Designing a minibinder against Alistipes sialate O-acetylesterase

A phenylalanine on a short helix marks this site on sialate O-acetylesterase from Alistipes sp. AF48-12, and nearby loops add a tryptophan, prolines and charged side chains. The design facing it is a helical minibinder of 86 residues. All structures and effects on binding described here are computed, not measured.

Target sequence: MHDVYGFKDIVRSSPLLDGVEYRDGAAVLTFRETADGLSSGDGKPLSGFSVAGEDRRFHPATATVNPDGVGVTVRSEAVPSPVAVRYGWANFTREANLVNSAGLPAAPFRTDEWPLPTDDDL

Starting binder: SSDEEIIKAIRDLLEIYRDRLKNAKSPSERREHLFQFLFWLQWLIERDPKVKNFVSADEIIKFLEKFPLSDKDMEIAREFLEELFQ

The predicted pose of the binder on its target:
């Protein structure tokens, strides 16, 4: 049976990170599956983002949807030269409020491949 | 949503993440799939609280125990699930 309205279609149509560029003290993210544009689902400032520099220490970050509606710019004054961004990673996603215009949420992601502290417990 | 639709959504979630958790190529990738799984489970419950009539925290913990998740990641998952199913 083909499921046109099922949960698999919801996951497929939800925003997915498509790219990241680090410039001008920020992480500039680009997404696919943005429908008619990205926003915060609750009308509050975007939250749930963190960034790290080369010291690999993540700090909470501010985030805004770019004018094109498909990008998000993420920065922290604590991290003047970001090289990594994470979303929904540390807080079980309750603070993560990024959606597309269909109200579908972005799931947690990261741009780094760094081992986590527990991954190195050998 | 009807009971059948809810049950199907739960099964789809478990099928997607059974495959992803089983086939993860590193502990880091498996952890990422765990966080995404917990996120989508929360999303389902928030949209339809009746989901909690068809699956329990213990059943989800038993599902996750089938995969080589670290003790730390399992503790994070248990705490998340206990809060979610309150």
């Amino acid at each position: 049976m083909h499921d046109v309205y099922g949960f698999k279609d919801i996951v497929r149509s939800s925003p997915l990170l498509d790219g990241v560029e680090y410039r001008d003290g920020a992480a500039v993210l680009t997404f696919r599956e943005t429908a008619d544009g990205l926003s915060s689902g609750d009308g509050k400032p975007l939250s749930g983002f963190s960034v790290a520099g080369e010291d690999r220490r993540f700090h909470p970050a501010t985030a805004t949807v770019n004018p094109d509606g498909v990008g998000v710019t993420v920065r922290s004054e604590a991290v003047p030269s970001p090289v990594a961004v994470r979303y929904g990673w540390a807080n079980f996603t309750r603070e993560a409020n990024l959606v597309n215009s269909a109200g579908l949420p972005a799931a947690p992601f990261r741009t780094d491949e760094w081992p986590l502290p527990t991954d190195d417990d050998l | 949503s009807s009971d059948e639709e809810i049950i199907k959504a739960i099964r789809d979630l478990l099928e997607i993440y059974r495959d992803r958790l089983k086939n993860a190529k590193s502990p880091s990738e498996r952890r990422e799939h765990l966080f995404q799984f917990l996120f989508w489970l929360q999303w389902l419950i928030e949209r339809d609280p009746k989901v909690k009539n068809f699956v329990s925290a213990d059943e989800i913990i038993k599902f996750l125990e089938k995969f080589p998740l670290s003790d730390k990641d399992m503790e994070i998952a248990r705490e998340f699930l206990e809060e979610l199913f309150q």

At the outset, binder helix 1 lies against target Phe7 and Lys8, helix 2 runs across the site from Trp89 to Phe7, and helix 5 meets target Phe92 and Thr118. Each round makes substitutions in the parent, the best design so far, and is judged against it.

Round 1 combines F35Y in helix 2 with D71K in helix 5, and the modelled interface improves. Binder Tyr35 rests against target Trp89 as the phenylalanine did, keeping the aromatic pairing while adding a hydroxyl. Position 71 has no stable contact before or after. Both substitutions are carried forward, though this round cannot separate their effects.

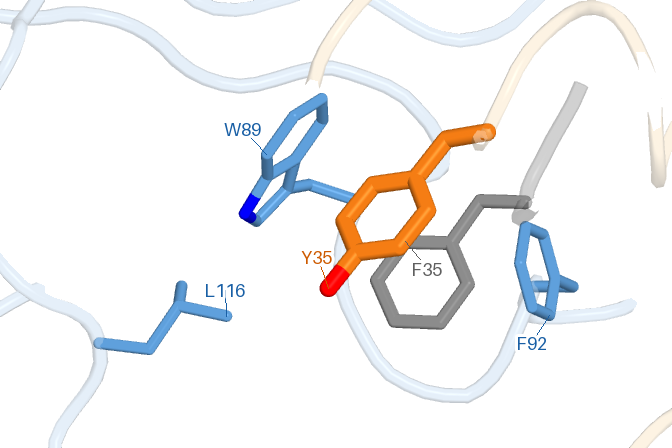
F35Y beside target Trp89, Phe92 and Leu116, with the old side chain gray, the new one orange and target residues blue. Throughout, dashed lines are the polar contacts of just the one model drawn; the discussion ignores those that don't recur across predictions.

Round 2 pairs L13Y in helix 1 with K72R in helix 5 and is predicted to be strongly deleterious. Binder Leu13 and Lys72 lie against target Phe7 and Thr118 respectively, but the variant cannot be placed reliably. A bulkier residue may crowd Phe7, although either change could be responsible. The parent stays.

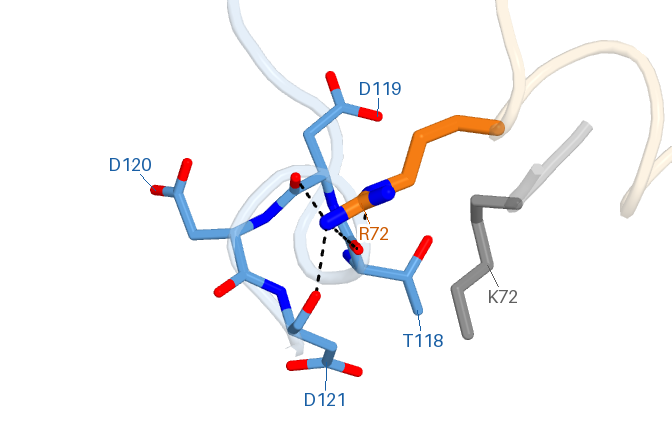
K72R with target Thr118, Asp119, Asp120 and Asp121.

With the reversion Y35F in round 3, the modelled interface deteriorates. Either ring meets target Trp89, so that contact does not explain the difference. Since binder Lys71 is unchanged, the comparison isolates the tyrosine's hydroxyl as useful, and Tyr35 is kept.

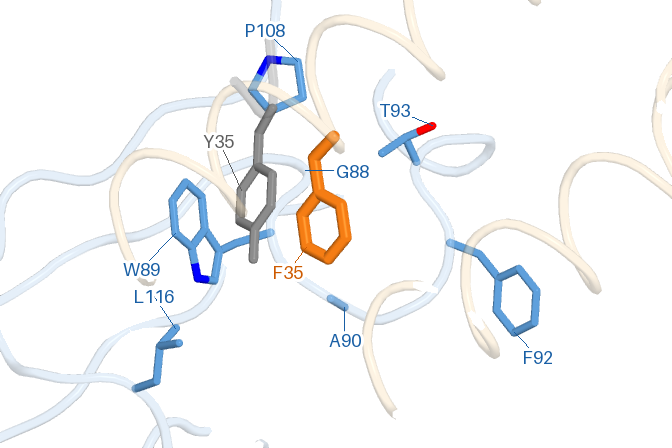
Y35F among target residues including Trp89, Ala90 and Pro108.

Round 4 brings E15Y in helix 1 and K72G, a pair predicted to be deleterious. Binder Tyr15 gives up the glutamate's salt bridge to target Lys8, and Gly72 only grazes target Thr118, where the lysine rested. Glycine may also loosen helix 5. Neither is retained.

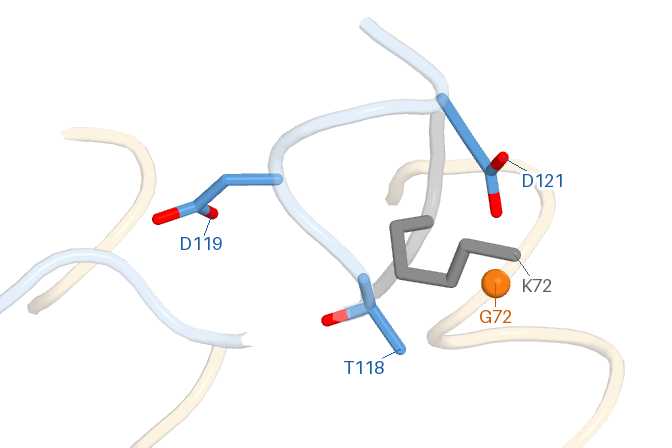
K72G near target Thr118, Asp119 and Asp121.

In round 5, D12Y in helix 1 is predicted to be beneficial. The parent's Asp12 touches only target Lys8, whereas the tyrosine also covers Phe7 and Val11. A larger, uncharged side chain plausibly suits this greasy patch better than a short carboxylate. Neighbouring contacts shift, and binder Glu15 loses its salt bridge. Tyr12 joins the parent.

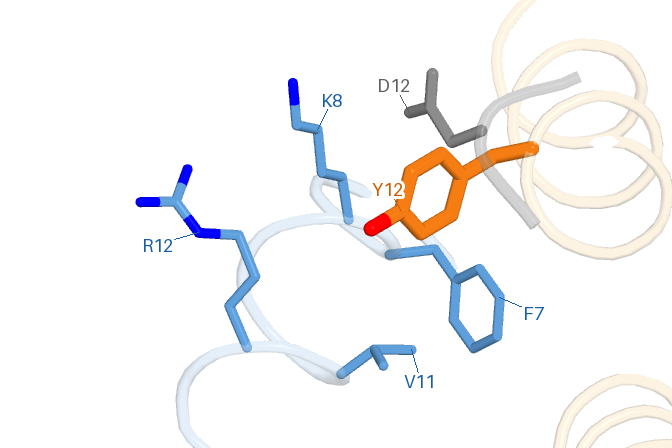
D12Y with target Phe7, Lys8, Val11 and Arg12.

Round 6 tries E32F in helix 2 with K72H, and the modelled interface deteriorates sharply. Binder Phe32 adds contact with target Pro108 and Phe109 but cannot keep the glutamate's salt bridge to Arg110. Binder His72 sits against target Thr118, giving up the lysine's bridge to Asp120. The added nonpolar contact apparently fails to repay the lost charge pairs, and both changes are dropped.

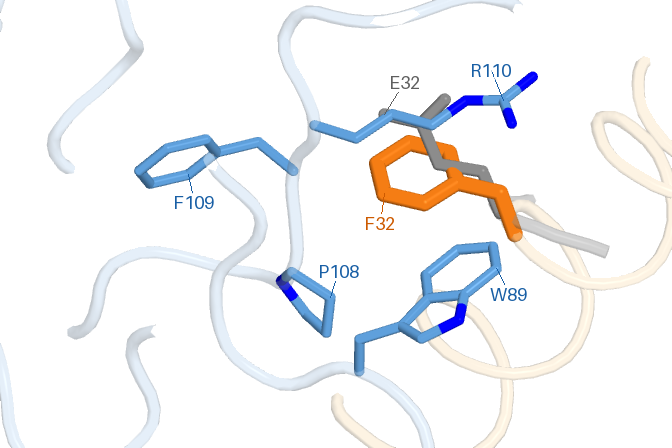
E32F with target Trp89, Pro108, Phe109 and Arg110.

S28G, near the start of helix 2, is predicted to be beneficial in round 7 and is adopted. Binder Ser28 hydrogen bonds to target Arg110 and the Trp114 backbone and touches Leu116, while glycine merely brushes Trp89, Arg110 and Leu116. The contacts do not explain the gain, though a smaller residue may let the helix settle more comfortably.

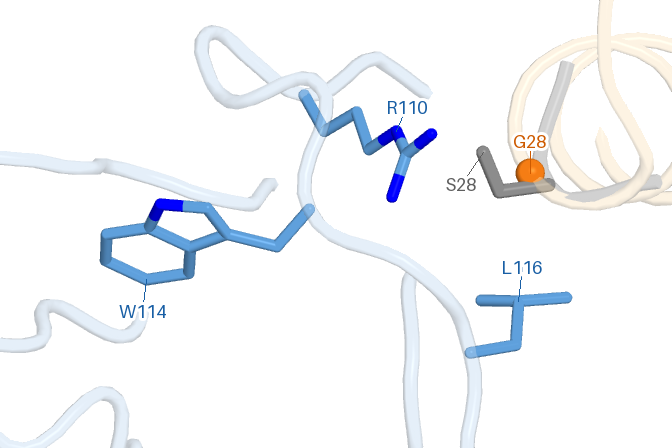
S28G beside target Arg110, Trp114 and Leu116.

Round 8 makes S26T in the loop before helix 2, and the modelled interface deteriorates. The serine's glancing contact with target Arg110 disappears, while binder Leu13 regains target Phe7. These small shifts offer no clear cause, and the binder keeps Ser26.

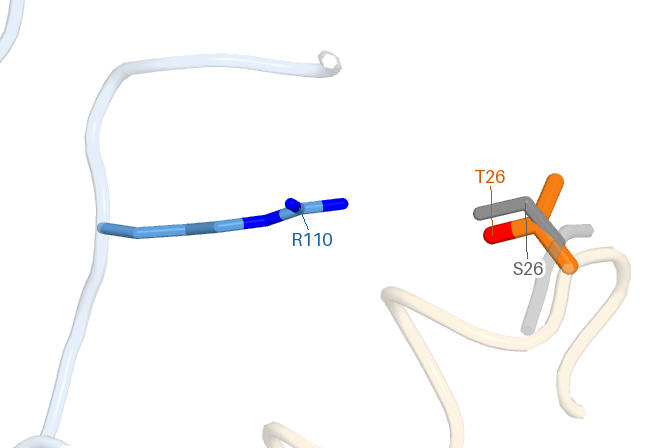
S26T with target Arg110.

Round 9 combines R11Q and Y12F in helix 1, with a neutral predicted effect. Binder position 11 makes no lasting contact in either form. Phe12 still meets target Phe7 and Lys8 but not Val11, suggesting that the hydroxyl and its extra reach are dispensable here. The parent is unchanged.

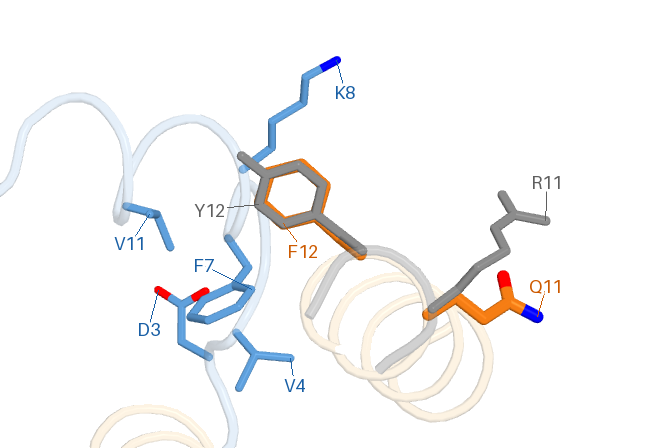
Y12F and R11Q with target Asp3, Val4, Phe7, Lys8 and Val11.

In round 10, E29D in helix 2 comes with S70T in the loop before helix 5, and the modelled interface improves. Binder Asp29 forms a salt bridge with target Arg110, which the longer glutamate hardly met. Binder Thr70 lies against target Asp121 and Leu122, where serine had no regular partner. Elsewhere, binder Arg31 pairs with target Asp120, and binder Tyr35 hydrogen bonds to the backbone of target Ala90. Better charge placement or the added methyl group could each contribute, and both substitutions are kept.

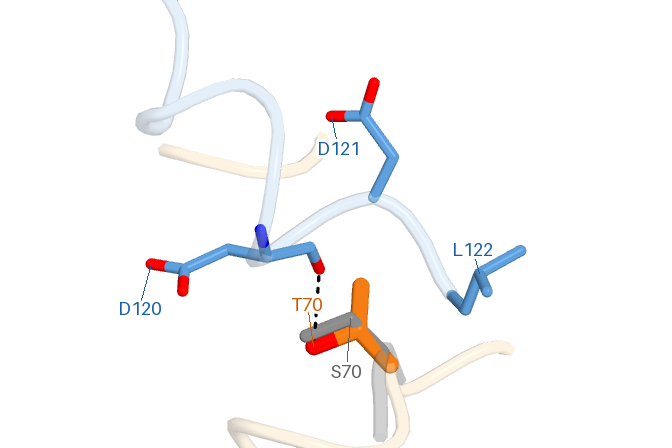
S70T beside target Asp120, Asp121 and Leu122.

Round 11, E65K in helix 4 with D73S in helix 5, is predicted to be neutral. Binder position 65 stays out of contact, while Ser73 newly skims target Asp120. Binder Thr70 gains a hydrogen bond to that aspartate without evident benefit, so the parent stands.

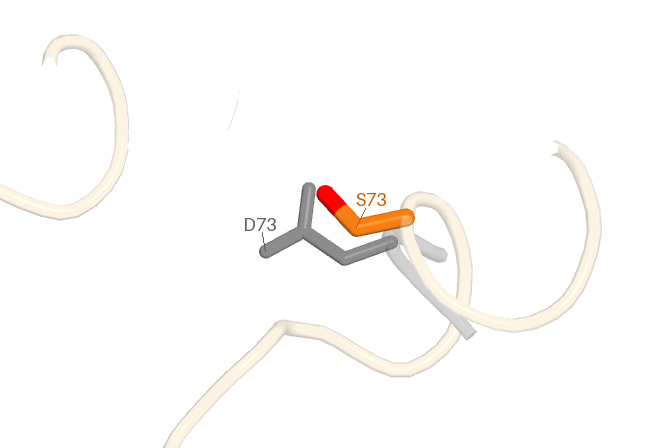
D73S, with no target residue near enough to draw.

Q42N in helix 2 leaves the modelled interface about as good in round 12. Binder Gln42 only just reaches target Arg94, and the shorter amide loses that touch, which was probably worth little. Glutamine stays.

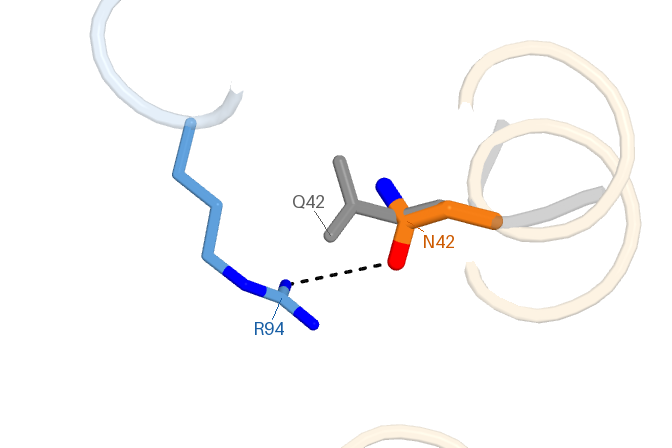
Q42N with target Arg94.

Round 13 tests E15D, also predicted to be neutral and not adopted. Binder Glu15 no longer holds target Lys8 in this parent, and aspartate finds no partner either, so shortening the acid seems to matter little.

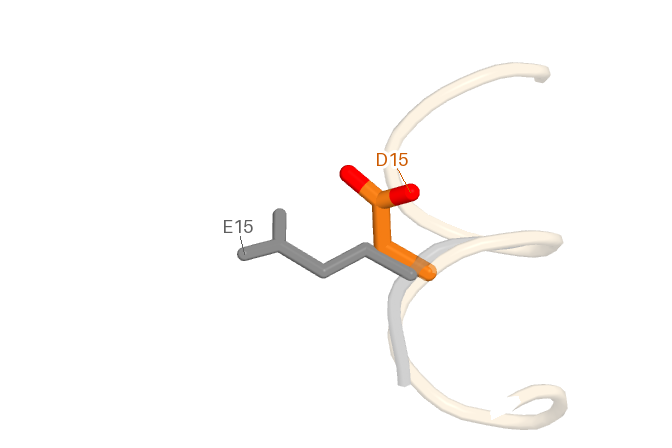
E15D, with no target residue within drawing distance.

In round 14, Y12K makes no appreciable difference to predicted binding. Binder Lys12 loses target Val11 but still lies along Phe7 and Lys8, presumably using its hydrocarbon stem, and binder Ile16 picks up contact with target Phe7. An aromatic ring therefore appears optional at this position. The parent retains Tyr12.

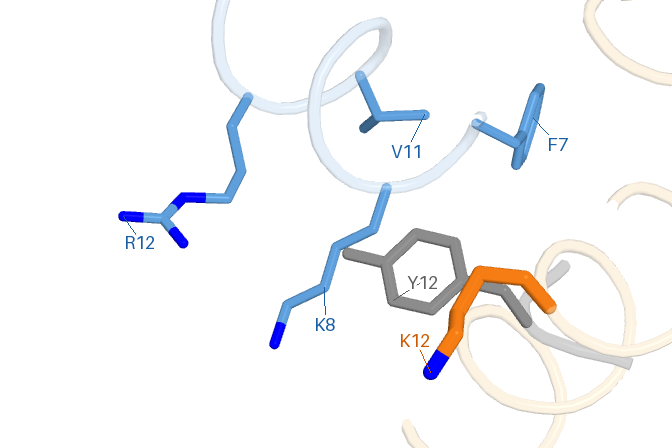
Y12K with target Phe7, Lys8, Val11 and Arg12.

Round 15 introduces W40D in helix 2, which is predicted to be severely deleterious. Binder Trp40 spans target Phe7, Ile10, Val11, Ser14, Pro105 and Ala107, and with aspartate no trustworthy bound arrangement emerges. A short acid would probably leave this largely nonpolar pocket unfilled and bury an unpaired charge. The tryptophan stays.

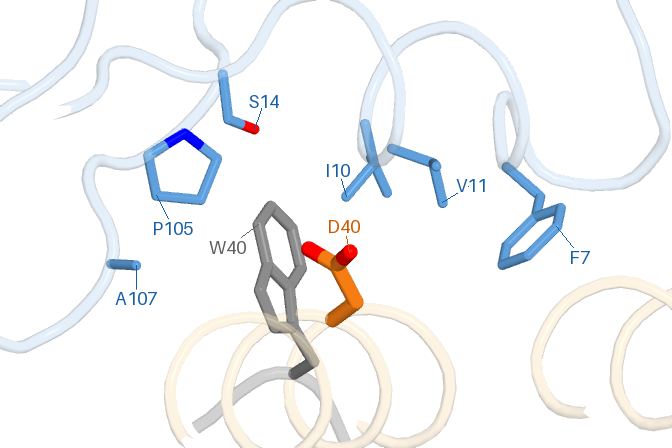
W40D among target Phe7, Ile10, Val11, Ser14, Pro105 and Ala107.

Round 16 makes E32Q and F39Y in helix 2, and the modelled interface deteriorates. Binder Gln32 preserves the glutamate's contacts with target Trp89, Phe109 and the Arg110 backbone. Binder Tyr39 keeps target Pro105 and Pro108 but trades Ala106 and Ala107 for contact and a backbone hydrogen bond with Ala96. The hydroxyl may pull the ring from its seat, or the lost charge at binder position 32 may matter. Neither change is kept.

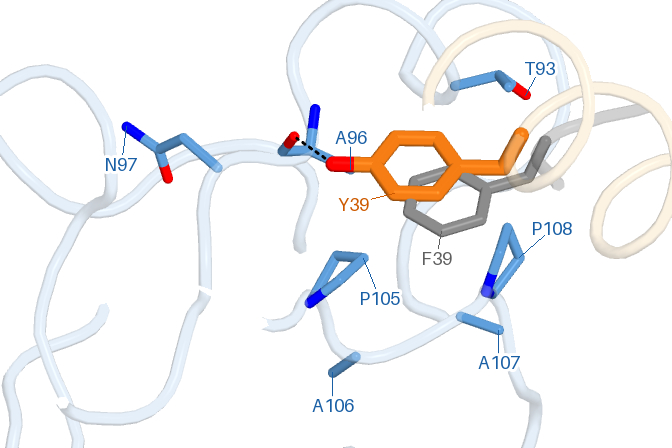
F39Y with target residues including Ala96, Pro105, Ala106, Ala107 and Pro108.

The best design overall comes from round 10 and carries D12Y, S28G, E29D, F35Y, S70T and D71K. It is predicted to be far better than the starting binder, and its interface is modelled with confidence.

Final binder: SSDEEIIKAIRYLLEIYRDRLKNAKSPGDRREHLYQFLFWLQWLIERDPKVKNFVSADEIIKFLEKFPLTKKDMEIAREFLEELFQ

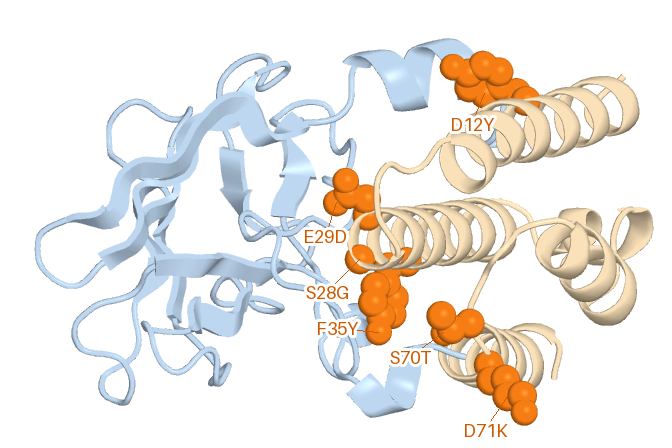
The final complex, with the target pale blue, the binder pale orange and side chains that differ from the start as orange spheres.

The predictions favor an aromatic face on binder helix 2. Trp40 fills the pocket between target Phe7 and Pro105, with binder Trp43 and Leu44 alongside, though these two are untested. Binder Phe39 covers target Pro105 to Pro108, and at binder position 35 tyrosine outdoes phenylalanine beside target Trp89. Binder position 12 appears to want a side chain long enough to lie over target Phe7 and Lys8, with tyrosine, phenylalanine and lysine faring similarly.

Around this core, the models favor glycine at binder position 28 and, on evidence from paired substitutions, acidic Asp29 and Glu32 near target Arg110, with binder Thr70 and Lys72 facing target Asp120 to Leu122. They argue most clearly against a small acid at binder position 40, and also against threonine at 26. Replacing binder Leu13, Glu32, Phe39 or Lys72 looks risky, although each is changed only alongside another residue. Extra contacts or hydrogen bonds alone do not ensure better predicted binding.